Researcher: The target is a nuclear transport factor 2 family protein from Streptomycetaceae, possibly just one domain of it. The site spans a helical stretch and neighbouring strands, and the binder is an antibody Fv.

Target sequence: MGMDQVALEAALHDAEQRLQAAVRSGDAQALDLLLDDRVIYTGPDGSTMTKEEDLGAHRSRTLAVEVFDQQDLHVTVVDSTGITRVLAGLEGTAGGHPFKARLRYTRTWIHADGTWRVLAAHASAVPDLG

Starting Fv: VH: QVQLKQSDAELVKPGASVKISCKASGYTFTDYNMHWVKQKPEQGLDWIGYILTYSGYTKYNEKFKDKVTLTADKSSSTASMHLNSLTSEDSAVYFCKRGSWTLDYWGQGTTLTVSS VL: DILMTQSHKFMSTSVGDRVSITCKASQDIKRDLAWYQQKPGRSPKVLIYSRSKRHTGVPDRFTGSGSGTDFTLTISNVQSEDLTDYFCQQYLIYPYTFGVGTKLELK

Predicted structure:
């Protein structure tokens, strides 16, 4: 539990920040390194995306997240499993339509071969509190 | 309304320690990170670090990690910054800032003067 | 650490003018650039985030632009209340870093 747990938690904090930066820049190469090949993202409308669909949306800019403004972050690590819960304000375009939303993400990460990768993610809409 | 109220200006001697507080009101304290920033007139702004107010997890700018300790008290909705081993280089205005660009809220600043 | 350089500490202008304040990052910071305004004795206020998005309530005369490492805050039709300090900040990588600021003053 000691130093290995602390190091894994610190690494997950860093991985979450790298993911957010990659999302804001549409950096599909960085995203590819942070996503497990099996990942499924479930959006706030209940739709799902595979890894290749998610990368494709970023590459084509059919999803462009220009603002990912983290307001809060909770990190939990149990063995090789990590959970990040992120409250964030988002702005961008999706399918040619501008959007502005406040979302709570829950991401499940796995640690393997010295790195954290996202295995599952879900976003829910929350009210904008000002 | 959202408000971050910081403690009053401090005049302290070299070698002492000081605690600067930032009391939050008008929102759920544990829903937002708290950042701290140092401002000296000739050097501008330095980001000190942040605290996740729910868990107490901290991230420090390396240049401050041995100078500063950040804490958060959920029961009083107060974030605090402790500075140790004060020197004249620590004389500055210190700000707390709620972690968000789209919801941009700052404390009013606390002036720290370290004088012999 | 990413160095943010504002090459002009002071710039002189007149009410009604157009002025451009520059900021250079020591490496590519993508869109992760904010501009702040700070009046004497007050805390900073965000004017621009995500390189070019105006914060709520910021007048249209403030525009942010740039790419790669070179960024500009342009103030068209300068007003007397605009004669104050402006800072850029990157937030791509910790530690967050700021430019030393540019003070606009009356010519």
């Amino acid at each position: 539990m000691g130093m290995d747990q602390v190091a894994l938690e610190a690494a997950l904090h860093d991985a979450e920040q790298r993911l957010q930066a990659a999302v804001r820049s549409g950096d599909a190469q960085a995203l590819d390194l942070l996503l497990d090949d099996r990942v499924i993202y479930t959006g706030p409308d209940g739709s799902t995306m595979t890894k290749e669909e998610d990368l494709g949306a970023h590459r084509s800019r059919t999803l462009a997240v220009e603002v990912f403004d983290q307001q809060d972050l909770h990190v939990t690590v149990v063995d090789s499993t990590g959970i990040t819960r992120v409250l964030a304000g988002l702005e961008g375009t999706a399918g040619g339509h501008p959007f502005k939303a406040r979302l709570r993400y829950t991401r499940t990460w796995i640690h393997a071969d010295g790195t954290w990768r996202v295995l599952a993610a879900h976003a829910s809409a929350v009210p904008d509190l000002g | 309304q959202v408000q971050l109220k910081q403690s009053d200006a401090e005049l302290v001697k070299p070698g002492a320690s000081v605690k600067i507080s930032c009391k939050a009101s008008g929102y759920t304290f544990t829903d937002y990170n708290m950042h701290w920033v140092k401002q000296k007139p000739e050097q501008g702004l330095d980001w000190i670090g942040y605290i996740l107010t729910y868990s107490g997890y901290t991230k420090y700018n390396e240049k401050f990690k041995d100078k500063v300790t950040l804490t958060a008290d959920k029961s009083s909705s107060t974030a605090s910054m402790h500075l140790n081993s004060l020197t004249s280089e620590d004389s500055a205005v210190y700000f707390c800032k709620r972690g968000s660009w789209t919801l941009d809220y700052w404390g009013q600043g606390t002036t720290l003067t370290v004088s012999s | 650490d990413i160095l943010m350089t504002q090459s002009h500490k002071f710039m002189s202008t007149s009410v009604g003018d157009r002025v451009s304040i520059t900021c250079k990052a020591s490496q590519d910071i993508k869109r992760d650039l904010a501009w702040y305004q700070q009046k004497p004795g007050r805390s900073p206020k965000v004017l621009i985030y995500s390189r070019s998005k105006r914060h709520t309530g910021v007048p249209d005369r403030f525009t942010g632009s740039g790419s790669g490492t070179d960024f500009t805050l342009t103030i068209s039709n300068v007003q007397s209340e605009d004669l104050t300090d402006y800072f850029c900040q990157q937030y791509l990588i910790y530690p967050y870093t700021f430019g030393v600021g540019t003070k606009l003053e009356l010519k």

Modeller: All structures and outcomes here are model predictions, so experiments might show something different. H: and L: mark the heavy and light chains, each numbered sequentially, and unprefixed residues belong to the target. Each design is made from the running best and compared with it.

Researcher: L:Ser50, in CDR-L2, hydrogen-bonds to the backbone of Glu66. Is L:S50R better, worse or a tie?

Modeller: Far worse, by prediction. The Fv no longer settles into a reliable pose. Arginine might seem to suit a nearby glutamate, but it is probably too long for a spot so near the target's backbone.

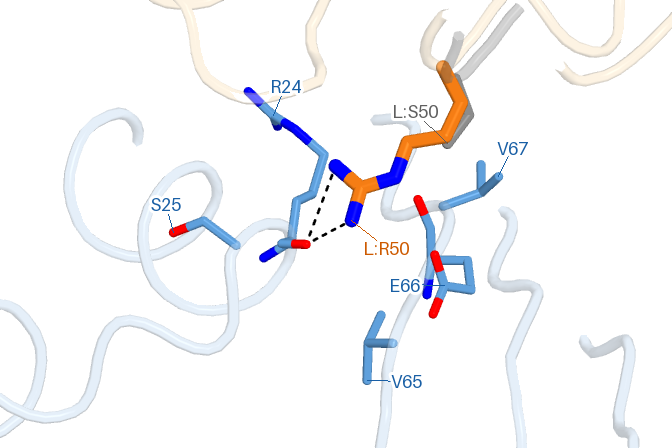
L:S50R near Arg24, Glu66 and Val67, with the old side chain gray, the new one orange and target residues blue. Only one of the repeated predictions is pictured each time, with dashes for its possible hydrogen bonds; the description keeps to bonds found in a majority of the models.

Researcher: In CDR-H2, H:Tyr54 rests against His74 and H:Tyr57 against His13. Does binding drop with H:Y54T+H:Y57I?

Modeller: Yes, predicted binding drops. H:Thr54 still meets His74, but H:Ile57 leaves His13 and only grazes Val75. Losing aromatic contact with the histidines may be the cost, though neither mutation can be blamed alone.

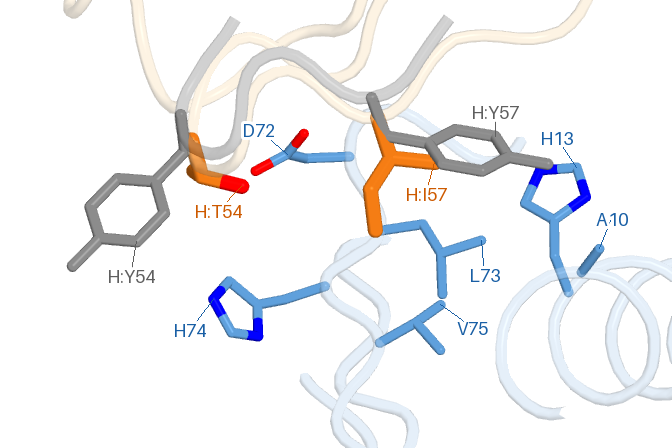
H:Y54T+H:Y57I with His13, His74 and Val75.

Researcher: Does L:S50F, replacing the serine that bonds to the Glu66 backbone, enhance binding?

Modeller: No, it sharply reduces predicted binding, and the pose is again uncertain. A charged and a nonpolar side chain both fare badly, which suggests that bulk, or losing the serine hydroxyl, is the problem.

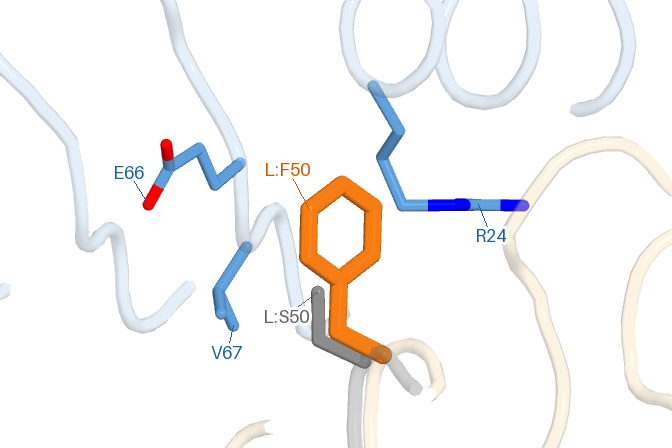
L:S50F with Arg24, Glu66 and Val67.

Researcher: L:Lys53, in CDR-L2, lies against Val67 and forms salt bridges with Glu66 and Glu91. What does L:K53R bring?

Modeller: Improvement, as modelled, so it becomes the running best. Arginine keeps the salt bridges and the Val67 contact, while H:Trp101 loses its packing against Asp69. Such similar contacts don't explain the gain.

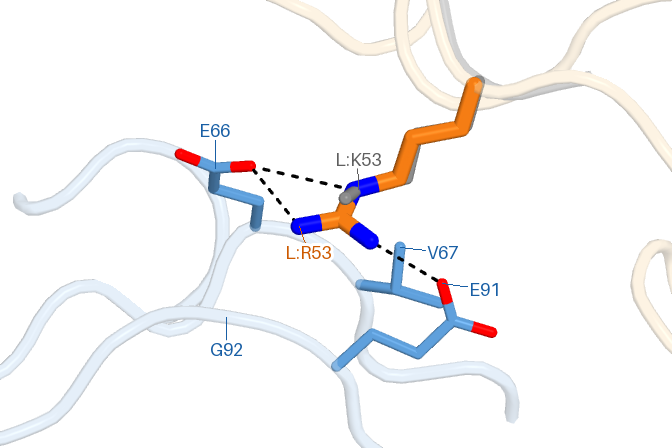
L:K53R with Glu66, Val67 and Glu91.

Researcher: H:Ser55, in CDR-H2, has no lasting contact with the target. How does H:S55Y bind compared with the running best?

Modeller: More weakly, the predictions say. The tyrosine hydrogen-bonds to His13 and the Val75 backbone and leans on His74 and Val75, but H:Thr102 loses its packing against Asp69. Accommodating the ring may shift the Fv and cost more than it earns.

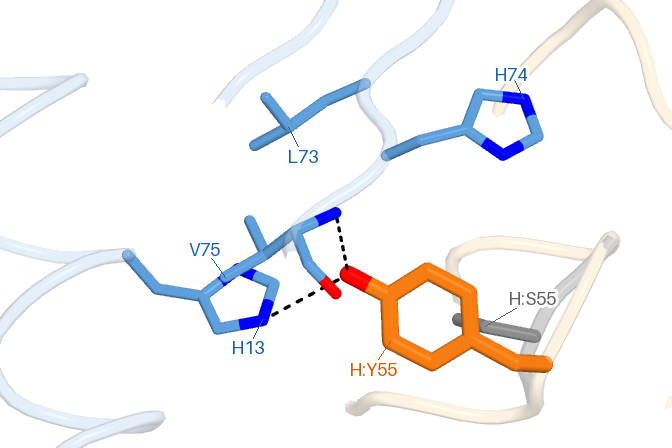
H:S55Y with His13, His74 and Val75.

Researcher: L:Arg53 pairs with Glu66 and Glu91 and touches Val67. Better, worse or a tie for L:R53N?

Modeller: Worse, as computed. Asparagine manages only a hydrogen bond to Glu91, and H:Leu103 loses contact with Gly130. A short, neutral side chain probably cannot replace a long, positive one between these glutamates.

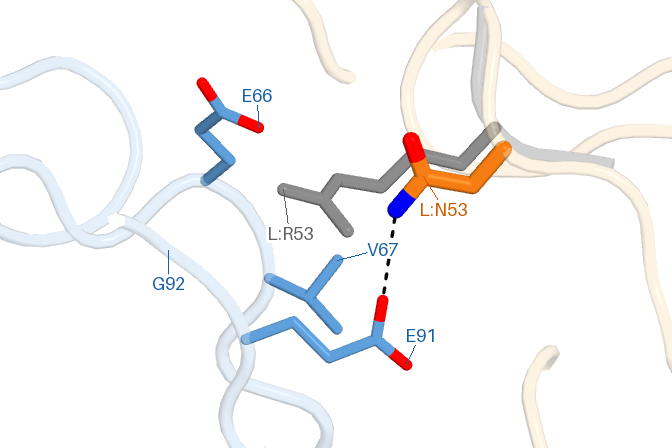
L:R53N with Glu66, Val67 and Glu91.

Researcher: H:Asn33, in CDR-H1, makes a backbone-to-backbone hydrogen bond with Gln71. Does binding fall with H:N33D?

Modeller: No, it is predicted to climb, and the mutation carries forward. Aspartate keeps the backbone bond and adds a hydrogen bond to Gln70, while H:Trp101 regains its packing against Asp69. These gains seem to outweigh placing a negative charge near Asp72.

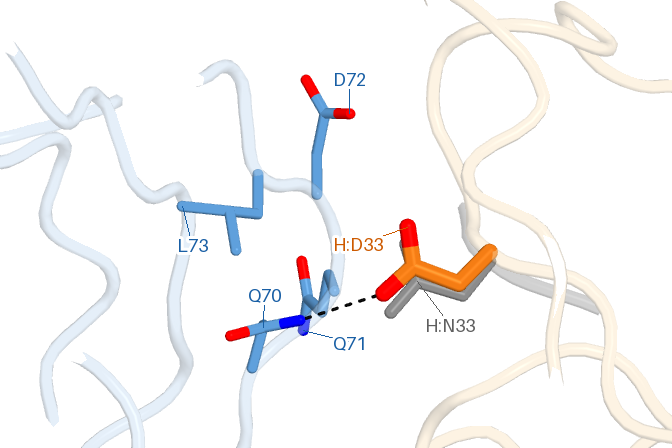
H:N33D with Gln70, Gln71 and Asp72.

Researcher: H:Tyr57 contacts His13, while the framework residue L:Tyr49 lies against Val67 and Glu91 and hydrogen-bonds to the latter. Does H:Y57H+L:Y49R strengthen binding?

Modeller: No, modelled binding is far weaker. H:His57 stays against His13 and hydrogen-bonds to it. L:Arg49 forms a salt bridge with Glu91 but gives up the ring's packing. That loss may matter more than the new charge pair, though the mutations aren't separated.

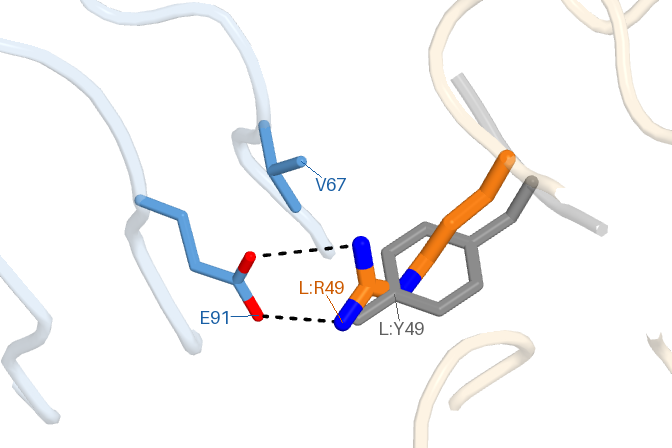
L:Y49R with Val67 and Glu91.

Researcher: L:Tyr49 has those Val67 and Glu91 contacts, and L:Tyr91, in CDR-L3, just brushes Arg24. A verdict on L:Y49F+L:Y91A?

Modeller: Decline, in the predictions. L:Phe49 retains Val67 but loses Glu91, having no hydroxyl to offer it. L:Ala91 remains marginal at Arg24, and H:Trp101 stops packing against Asp69. The missing hydroxyl is a plausible cause, but so is removing the L:Tyr91 ring.

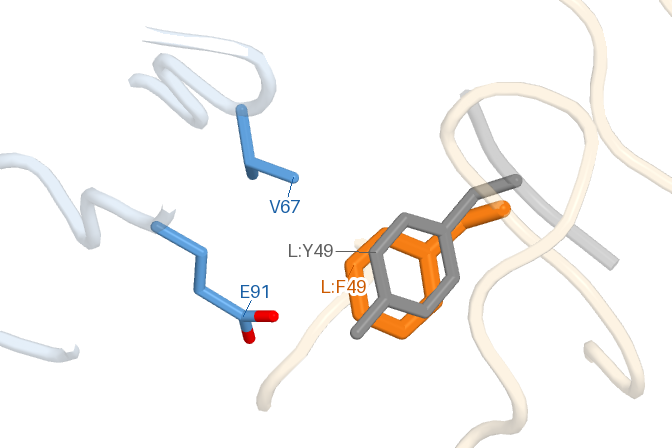
L:Y49F with Val67 and Glu91.

Researcher: H:Asp33 bonds to Gln70 and the Gln71 backbone, close to Asp72. H:Thr53, in CDR-H2, makes no steady contact. How does H:D33S+H:T53A compare?

Modeller: It is expected to bind more weakly. Serine preserves the backbone bond and removes the like charge, but loses Gln70. H:Ala53 also stays off the target. This fits a useful Gln70 bond, although the alanine could affect the loop's shape.

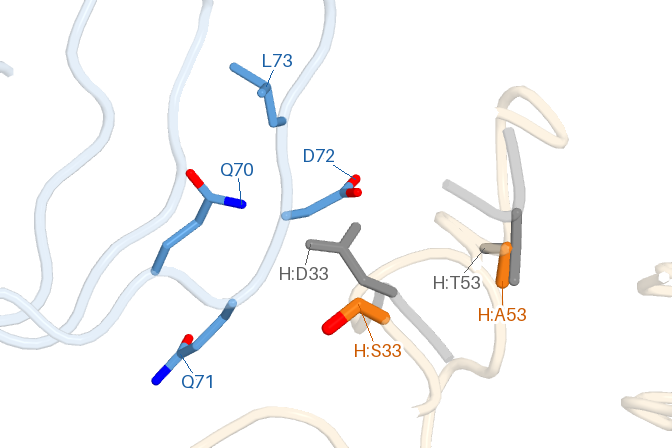
H:D33S+H:T53A with Gln70, Gln71 and Asp72.

Researcher: H:Y57Q replaces the ring lying against His13. Better, worse or a tie?

Modeller: A predicted tie, so tyrosine stays. Glutamine hydrogen-bonds to Glu9, and H:Tyr50 takes over His13 with packing and a hydrogen bond. These may offset the lost ring and the packing lost at Asp69 and Gln17.

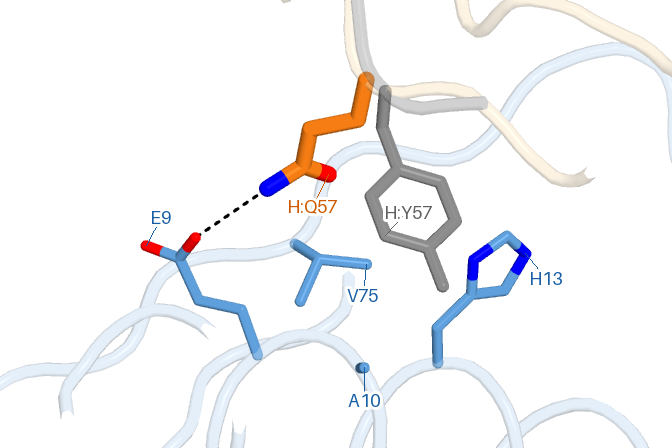
H:Y57Q with Glu9 and His13.

Researcher: L:Arg53 still bridges Glu66 and Glu91 beside Val67. Does reverting with L:R53K lower binding?

Modeller: No, computed binding holds about steady, and arginine is retained. Lysine reaches the same partners, though L:Arg31 loses its salt bridge to Glu66. Arginine's earlier advantage doesn't show in this background, so a long, positive side chain seems to be what counts.

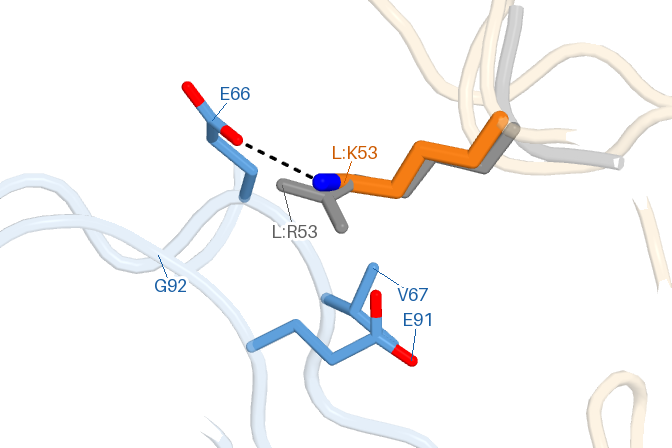
L:R53K with Glu66, Val67 and Glu91.

Researcher: H:Tyr54 rests against His74. H:Trp101, in CDR-H3, lies against Asp69 and bonds to it through its own backbone. Does H:Y54N+H:W101F enhance binding?

Modeller: Yes, it enhances predicted binding and becomes the running best. H:Asn54 stays against His74 and hydrogen-bonds to it, to Asp72 and to the Leu73 backbone. H:Phe101 keeps the backbone bond without the packing. An amide can both donate and accept hydrogen bonds, which likely suits this polar strand, but the credit belongs to the pair.

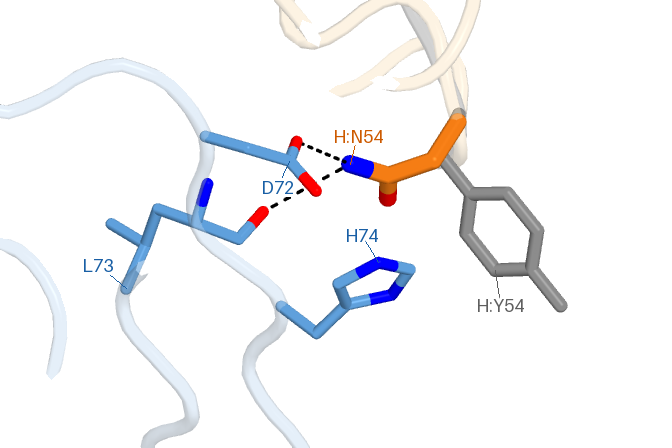
H:Y54N with Asp72, Leu73 and His74.

Researcher: H:Tyr57 still meets His13. What is the effect of H:Y57V?

Modeller: Decline, as modelled. Valine scarcely reaches His13, although H:Tyr50 again steps in. Valine probably falls short because it offers neither tyrosine's broad contact nor glutamine's bond to Glu9.

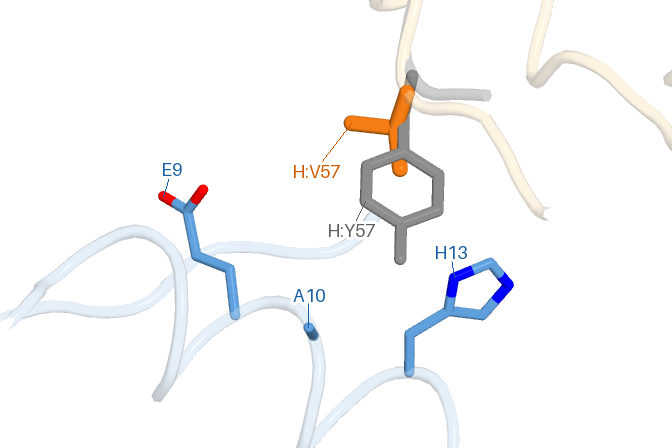
H:Y57V with Glu9, Ala10 and His13.

Researcher: H:Tyr32, in CDR-H1, lies against Gln71 and hydrogen-bonds to Arg102. H:Leu103, in CDR-H3, only skims Asp69 and Gln71. How does H:Y32Q+H:L103G bind by comparison?

Modeller: About as well, by prediction, and it isn't adopted. H:Gln32 keeps Gln71 but loses Arg102, and H:Gly103 has no stable contact. H:Ser100 trades its Asp69 hydrogen bond for packing against Gln71. The lost contacts appear dispensable or compensated.

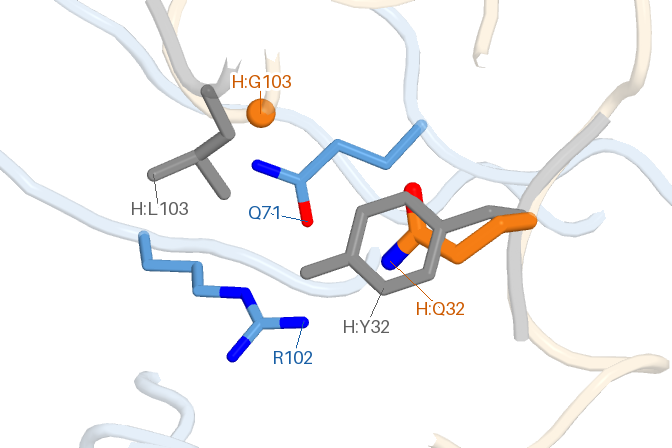
H:Y32Q+H:L103G with Gln71 and Arg102.

Researcher: H:Tyr57 touches His13, and L:Lys30, in CDR-L1, touches Ser25. Is H:Y57H+L:K30A better, worse or a tie?

Modeller: Worse, the predictions say. H:His57 stays against His13 and hydrogen-bonds to Glu9, and L:Ala30 still meets Ser25. The contacts don't explain the decline, and either mutation could be responsible.

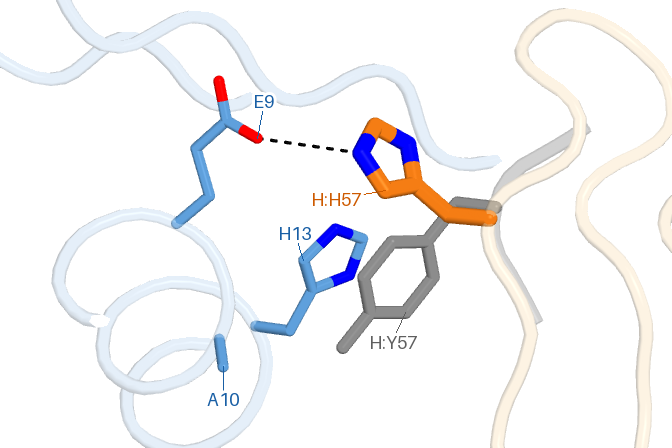
H:Y57H with Glu9 and His13.

Researcher: Which design is best overall?

Modeller: The one carrying H:N33D+H:Y54N+H:W101F+L:K53R. It is predicted to bind far better than the start, with a confidently modelled interface.

Final Fv: VH: QVQLKQSDAELVKPGASVKISCKASGYTFTDYDMHWVKQKPEQGLDWIGYILTNSGYTKYNEKFKDKVTLTADKSSSTASMHLNSLTSEDSAVYFCKRGSFTLDYWGQGTTLTVSS VL: DILMTQSHKFMSTSVGDRVSITCKASQDIKRDLAWYQQKPGRSPKVLIYSRSRRHTGVPDRFTGSGSGTDFTLTISNVQSEDLTDYFCQQYLIYPYTFGVGTKLELK

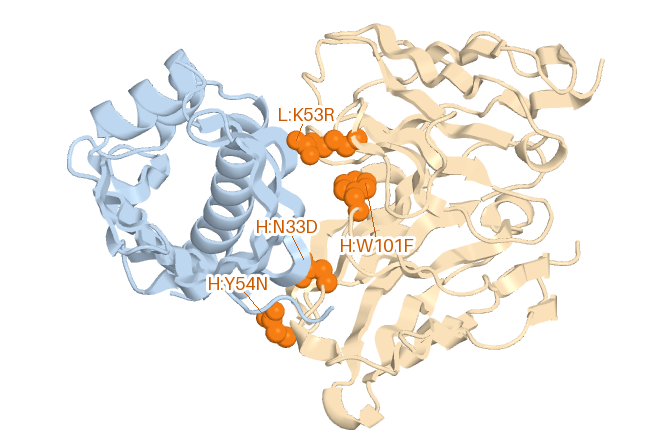
The final complex, with the target pale blue, the binder pale orange and side chains that differ from the start as orange spheres.

Researcher: So what does this target want from a binder?

Modeller: The predictions favor polar partners along the strand from Asp69 to His74: aspartate at H:33 for Gln70, and asparagine at H:54, which came together with phenylalanine at H:101. CDR-H3 holds Asp69 through H:Ser100, H:Thr102 and the backbone of H:Phe101.

Around Glu66, Val67 and Glu91, they favor arginine or lysine at L:53, the small serine at L:50 and, on evidence from paired mutations, tyrosine at L:49. Near His13, tyrosine or glutamine serves at H:57. Salt bridges from H:Lys59 to Asp14 and L:Asp32 to Arg24 appear in both the starting and final designs, but their importance is untested.

The predictions argue against bulk at L:50 above all, and also against tyrosine at H:55, a short neutral residue at L:53 and a branched nonpolar one at H:57. Extra contacts alone don't ensure tighter predicted binding.